The target was soluble cytochrome b562 from Enterobacterales.

Target sequence: MKKTLKVLAALTLLGASSWAMAAELADDMDTLAANYKIVLKTDSTDTFKQSLQNMRAAAMDAQKGTPPKLESKAPDSPEMKEFRQGLATLIGQIDQSMALANQGKLEDARKVAEGFKQTRDANHKKFR

Starting nanobody, numbered sequentially along the chain: QLQLQESGPGLVKPSETLSLTCTVSGGSVSDAAESWSWIRQPPGKGLEWIGLISDDGIADYNPSLKNRVTISVDTSKNQFSLKLSSVTAADTAVYYCARVEALNQRYTSRGQGTLVTVSS

Predicted complex (target, then binder):
């Protein structure tokens, strides 16, 4: 069992390293989506803040990943920079929303959060 | 349970505008956690993304179709629509409307599809 597990891990590192990283990025995106639904609907400031923290952590982790469609691009390519910049903008919006929630301004914080979707979907200069 | 239903003419003449409507039930086109998409499958070919629209009316389109396509939302009827202008035989396809989850862009629901034939 331990020898079989180590062989599987070695194959993962050699051939499936990109696959394991792609799965981690997909998990980050699913974490963003799940917590976004909570942020848009919860009446609890504590729950709102916890979900924003979960989103922030997932976005930070996602910046380290490589989307499958961009695996052929250099890490400093325009496409990779745009991907990381989109996540950085989202993190900034999460921080703005958190600041309002910390002031007890839940509905104002939620209005900022409603913009998260457009930032990720727009992804080019005509929407920013 | 959310349902999506495509409606519109099954036959469109070349050079005219293809117009389809998707009626959403069991959910709302105004839901900020969702986006609403049109996709198509030409006979014998793979799926092609046409575009999507968010709850605020901002749309994003496939660059290859961008200058012929308009997607719009009608919140009062809980519908979103597709207009594709200047059609040719190449636009013959099964057209699907679909729900896309915000931020992860996963397709979570799709209509049954409607065949649109472009022919004289």
């Amino acid at each position: 069992m331990k020898k079989t597990l180590k062989v599987l891990a070695a194959l993962t590192l050699l051939g499936a390293s990109s696959w394991a990283m792609a799965a981690e990025l997909a998990d980050d995106m699913d974490t963003l989506a799940a917590n976004y639904k909570i942020v848009l609907k919860t009446d609890s400031t504590d729950t709102f803040k916890q979900s924003l923290q979960n989103m922030r952590a997932a976005a930070m982790d996602a910046q380290k990943g490589t989307p499958p469609k961009l695996e052929s691009k250099a890490p400093d390519s325009p496409e990779m920079k745009e991907f990381r910049q989109g996540l950085a903008t989202l993190i900034g919006q999460i921080d703005q929303s958190m600041a309002l929630a910390n002031q007890g301004k839940l509905e104002d914080a939620r209005k900022v959060a409603e913009g998260f979707k457009q930032t990720r979907d727009a992804n080019h200069k005509k929407f920013r | 349970q959310l349902q999506l239903q495509e409606s519109g003419p099954g036959l469109v003449k070349p050079s005219e505008t293809l117009s389809l409507t998707c009626t959403v039930s069991g959910g709302s086109v105004s839901d900020a956690a969702e986006s609403w998409s049109w996709i198509r499958q030409p006979p014998g070919k793979g799926l092609e993304w046409i575009g999507l629209i968010s709850d605020d009316g901002i749309a994003d389109y496939n660059p290859s179709l961008k200058n012929r396509v308009t997607i719009s939302v009608d919140t009062s009827k809980n519908q979103f629509s597709l207009k594709l202008s200047s059609v040719t035989a190449a636009d013959t396809a099964v057209y699907y409307c679909a729900r896309v989850e915000a931020l992860n862009q996963r397709y979570t629901s799709r209509g049954q599809g409607t065949l649109v034939t472009v022919s004289s």

All structures and binding changes described here were predicted by computation, not measured.

The first candidate combined D56Y in CDR2 with A102G in CDR3 and was predicted to be strongly destabilizing for binding. In the starting design, binder D56 only grazed target Q118, whereas binder A102 rested against target Y36 and K117. The candidate could not be placed reliably on the target, and neither mutation could be blamed alone.

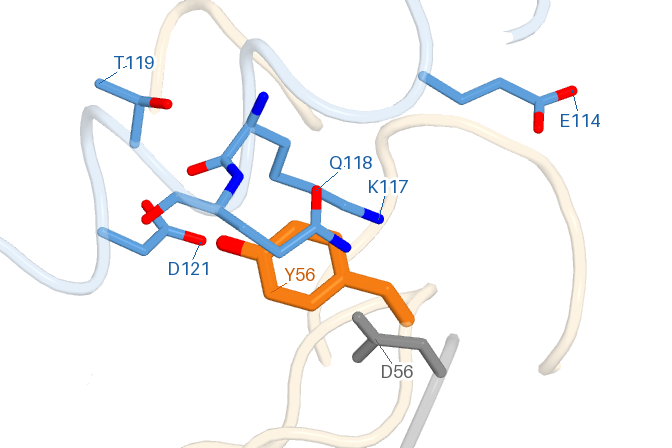
D56Y laid onto the earlier pose, with the old side chain gray, the new one orange and target residues, including K117, Q118 and D121, blue. The close-ups each come from a single predicted structure, whose polar contacts are dashed; the text follows the consensus of the predictions, so the two can differ.

The CDR1 mutation A33E behaved in the model as a compromised binder. The alanine had lain at the edge of contact with target K37, L40 and K117. Despite those nearby lysines, glutamate yielded no dependable pose, leaving the cause unclear.

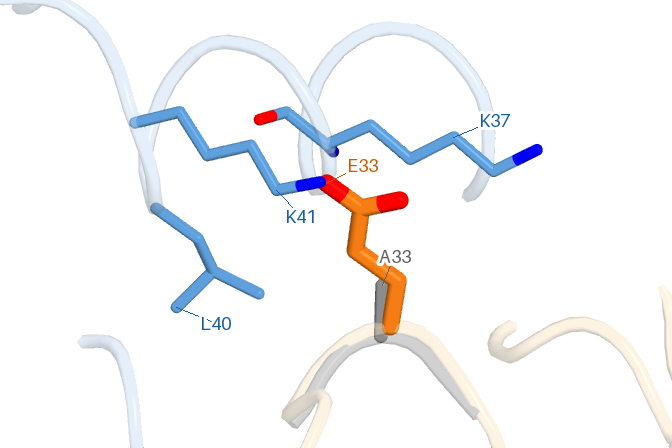
A33E laid onto the earlier pose, beside target K37, L40 and K41.

With D56N, predicted binding rose sharply, and this candidate became the incumbent. Asparagine, like aspartate, only brushed target Q118, but contacts appeared elsewhere: binder S35 and S54 hydrogen-bonded to target D121 and K117, respectively, and binder L52 packed against target D121. Removing a negative charge while keeping the side chain's shape may have let CDR2 settle near that acidic residue.

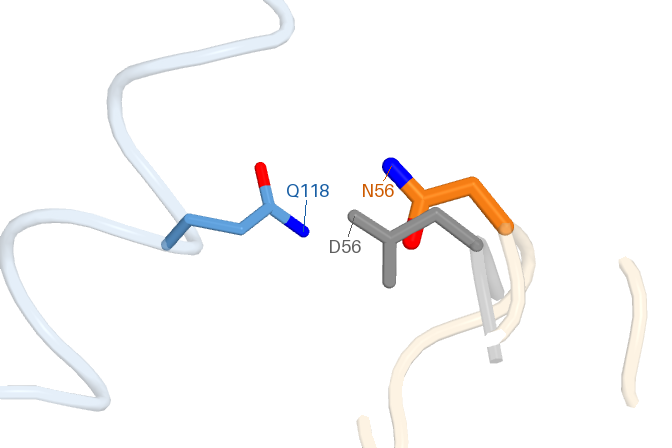
D56N beside target Q118.

For A102M, computed binding was much lower. Alanine had contacted target Y36 and K117, while methionine kept only K117. The pose shifted, breaking the hydrogen bonds from binder E34 and S35 to target K117 and D121 and separating binder W49 from target K125. The site probably lacked room for a long side chain.

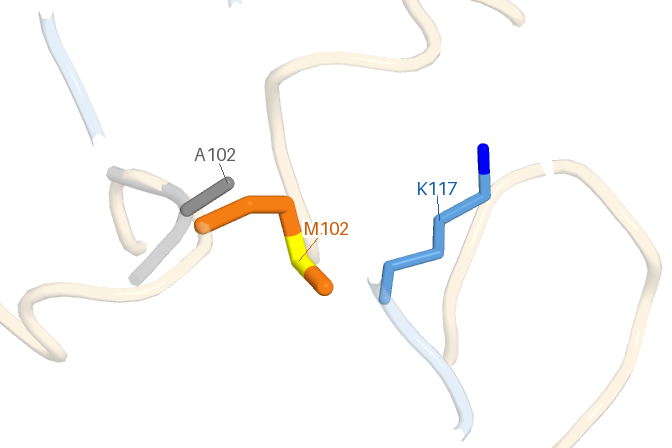
A102M beside target K117, with the old binder laid onto the new pose.

The CDR3 mutation L103W was predicted to destabilize binding. Leucine had nestled among target L32, Y36, F116 and R120. Tryptophan also reached target A33, M55 and L90, but its backbone hydrogen bond moved from target R120 to H124. The binder shifted, gaining some contacts while its A32 and E34 lost their backbone bonds to target K117. The larger ring apparently fitted only at a cost to the surrounding interface.

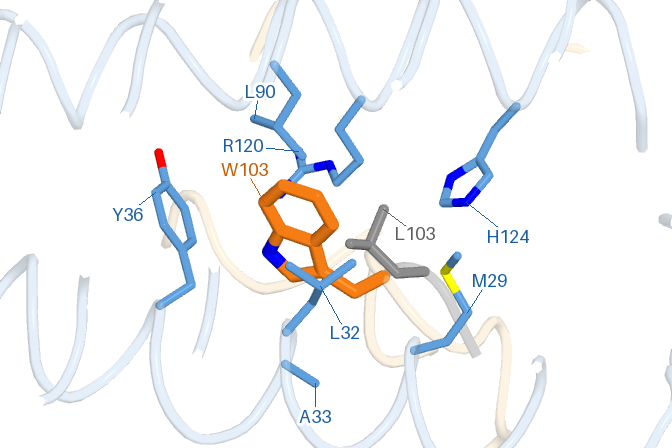
L103W among target L32, Y36, L90, R120 and H124, with the old binder laid onto the new pose.

The candidate carrying E101K in CDR3 was modelled as a severely compromised binder. Glutamate had lain against target A33 and formed a salt bridge with target K37. No reliable pose emerged with lysine, plausibly because the charge reversal turned attraction into repulsion.

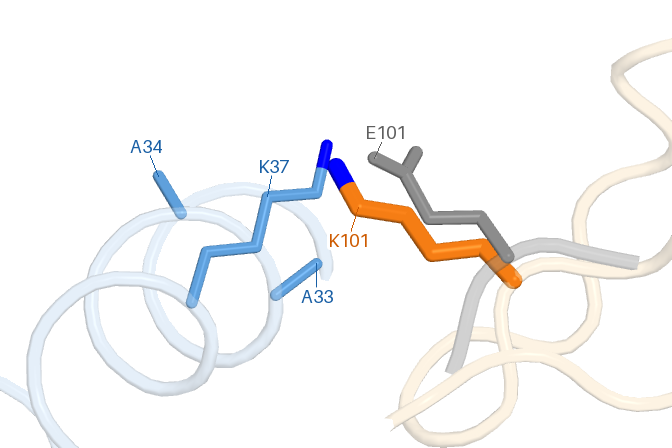
E101K laid onto the earlier pose, near target A33, A34 and K37.

When N104S was tried in CDR3, predicted binding rose, and the mutation joined D56N in the incumbent. Asparagine had touched target M29 and A33 and hydrogen-bonded to target D30; serine retained only the M29 contact. However, binder L103 now reached target M55 and L90, and binder W49 met target H124. A smaller residue may have allowed the neighboring leucine to seat more deeply.

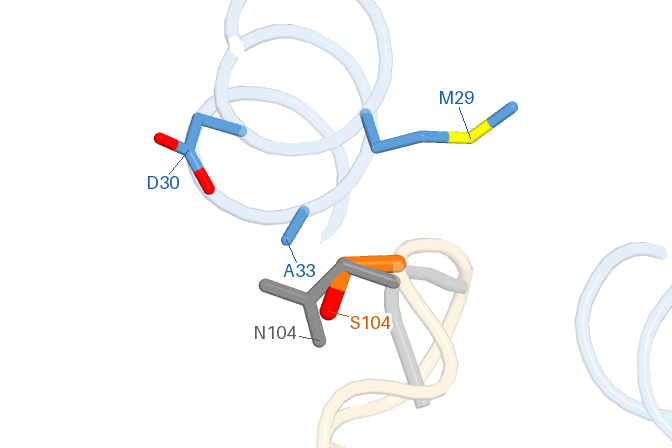
N104S beside target M29, D30 and A33.

For A32E in CDR1 together with L103W, expected binding was lower. Binder residue 32 exchanged a backbone hydrogen bond to target K117 for a salt bridge and added contact with target L40. Tryptophan again redirected its backbone bond to target H124, and the pose shifted. Binder E34 and S35 lost their hydrogen bonds, while binder D55 paired with target R120 but also approached the like-charged target D121.

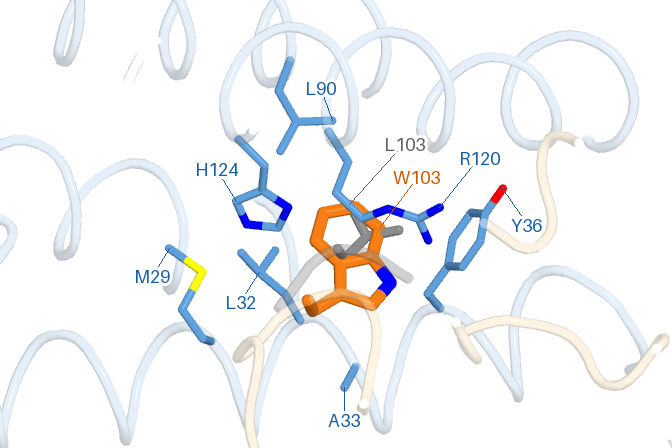
L103W among target L32, A33, Y36, R120 and H124.

The CDR3 mutation Q105Y was computed to be strongly destabilizing for binding. Glutamine had hydrogen-bonded to target R120 and lain against R120 and H124. Tyrosine kept much of this and added bonds to target D121, but binder W49, S54 and L103 lost contacts with target H124, K117 and M55, respectively. Accommodating the ring seemingly cost more than it returned.

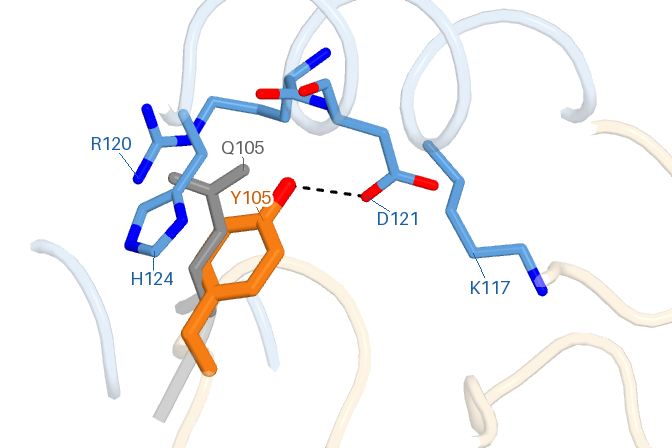
Q105Y near target K117, R120, D121 and H124.

The candidate pairing S35N in CDR1 with L103W behaved as a weaker binder in the prediction. Serine's hydrogen bond to target D121 gave way to glancing contacts between asparagine and target R120 and R128. Tryptophan gained target A33 but lost F116, and the binder adopted a different pose. The contribution of S35N could not be separated.

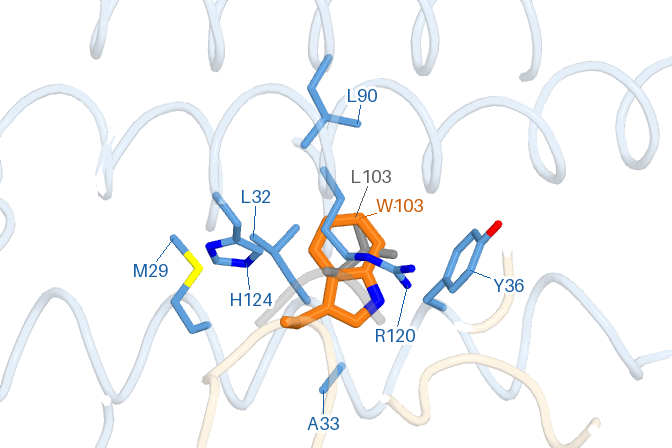
L103W with target M29, L32, Y36, L90 and H124.

With L103F and Q105G, modelled binding dropped. Phenylalanine remained in the hydrophobic pocket but lost leucine's packing and backbone bond to target R120, and glycine made no lasting contact in place of glutamine's. Binder L52, S54 and S104 also lost interactions with target D121, K117 and M29, respectively.

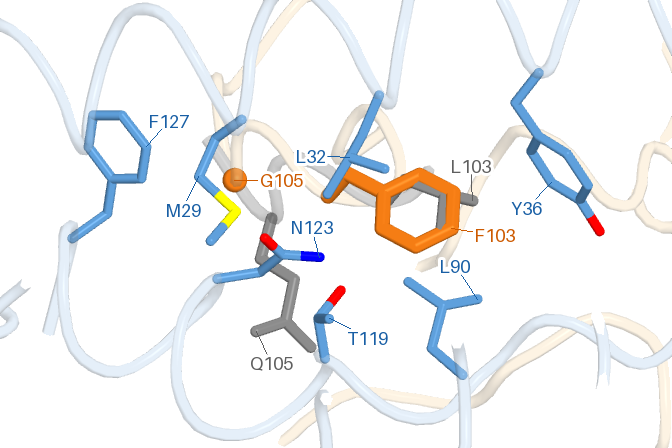
L103F and Q105G, with target residues including L32, Y36, L90 and F127.

For the CDR3 pair S104H and Y107M, predicted binding was far lower. Serine had contacted target M29, and tyrosine had hydrogen-bonded to target H124. The candidate had no trustworthy pose; crowding by histidine and loss of the tyrosine hydroxyl were both possible causes.

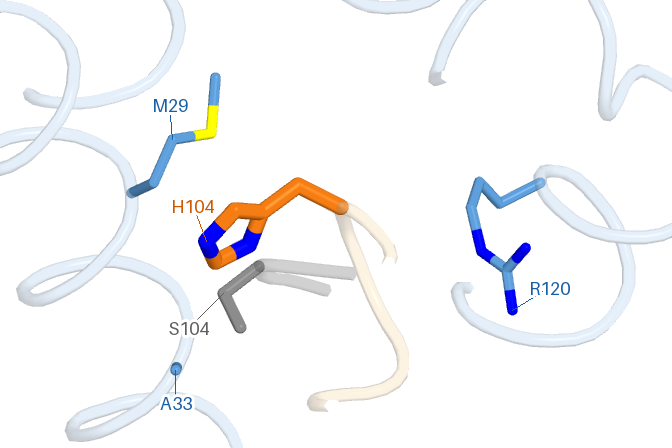
S104H near target M29, A33 and R120.

The combination of N56Q and Q105S was predicted to destabilize binding greatly. Binder residue 56 stayed peripheral, skimming target E114 and Q118. Serine at binder position 105 kept contact with target H124 but gave up the bonds to target R120. Binder E34 and S54 also lost their hydrogen bonds to target K117, which could not be traced to either mutation alone.

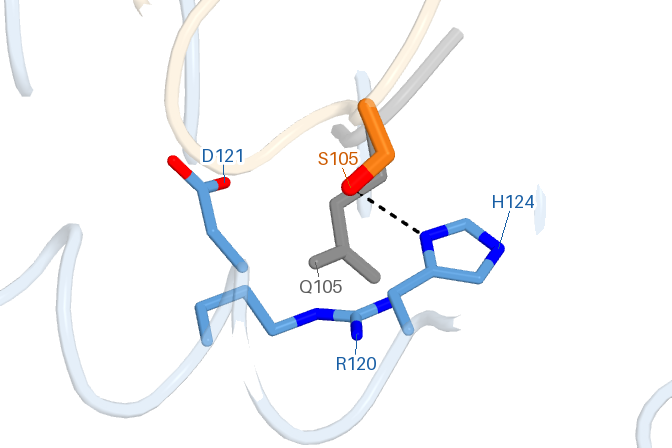
Q105S beside target R120, D121 and H124.

The candidate with I58P in CDR2 and E101F was modelled as a much poorer binder. Isoleucine had rested on target Q118, and glutamate had paired with target K37. No convincing pose was found. Phenylalanine could not supply the salt bridge, and proline may also have distorted CDR2.

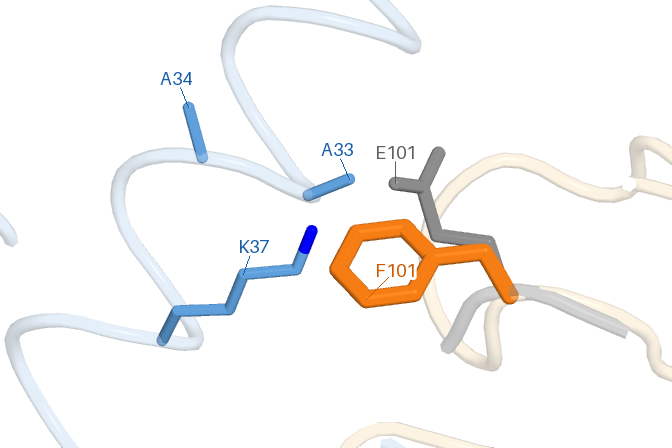
E101F laid onto the earlier pose, near target A33, A34 and K37.

When D60N in CDR2 was tried with Q105G, predicted binding rose, and both mutations entered the incumbent. Binder D60 had pressed against the like-charged target D121, whereas asparagine touched it only lightly. Glycine surrendered glutamine's bonds to target R120, but binder N62 gained contact with target K125, and the backbone of binder S104 bonded to target R128. Relief of charge repulsion was a plausible explanation, although neither mutation was tested alone.

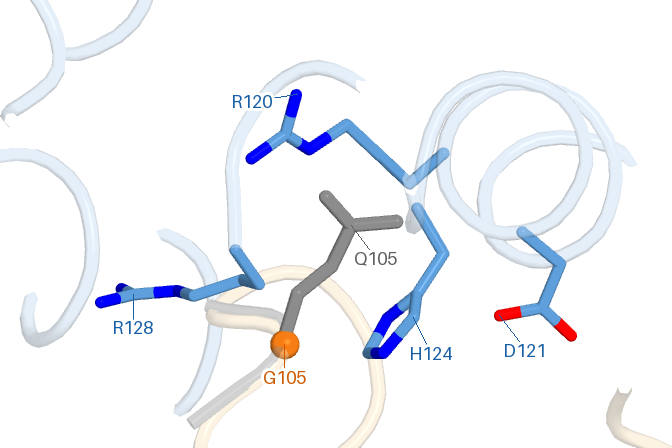
Q105G near target R120, D121, H124 and R128.

The best design carried D56N, D60N, N104S and Q105G. It was predicted to bind far better than the starting nanobody, with a confidently modelled interface.

Final sequence: QLQLQESGPGLVKPSETLSLTCTVSGGSVSDAAESWSWIRQPPGKGLEWIGLISDNGIANYNPSLKNRVTISVDTSKNQFSLKLSSVTAADTAVYYCARVEALSGRYTSRGQGTLVTVSS

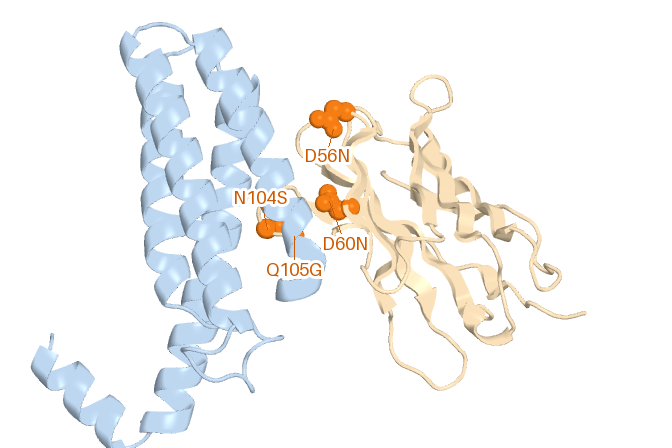
The whole final complex, with the target pale blue, the binder pale orange and side chains that differ from the start as orange spheres.

Overall, the predictions favored a binder that placed leucine 103 among target L32, Y36, M55 and L90, with its backbone bonded to target R120 and small neighbors on either side, alanine at 102 and serine at 104. Complementary charges surrounded this anchor: binder E101, R106 and D55 paired with target K37, D30 and K117, respectively. Target K117 also bonded to binder S54 and the backbones of binder A32 and E34, while binder W49 and Y107 engaged target H124. Toward target Q118 and D121, the preferred binder residues were compact, polar and neutral, namely serine at 35 and asparagine at 56 and 60. Glycine at binder position 105 was favored only in combination with D60N.

The predictions argued against lysine at binder position 101, glutamate at 33, bulky residues at 102 or 105, and aromatic rings at 103. Larger side chains that added local contacts repeatedly fared worse when hydrogen bonds to target K117 were lost.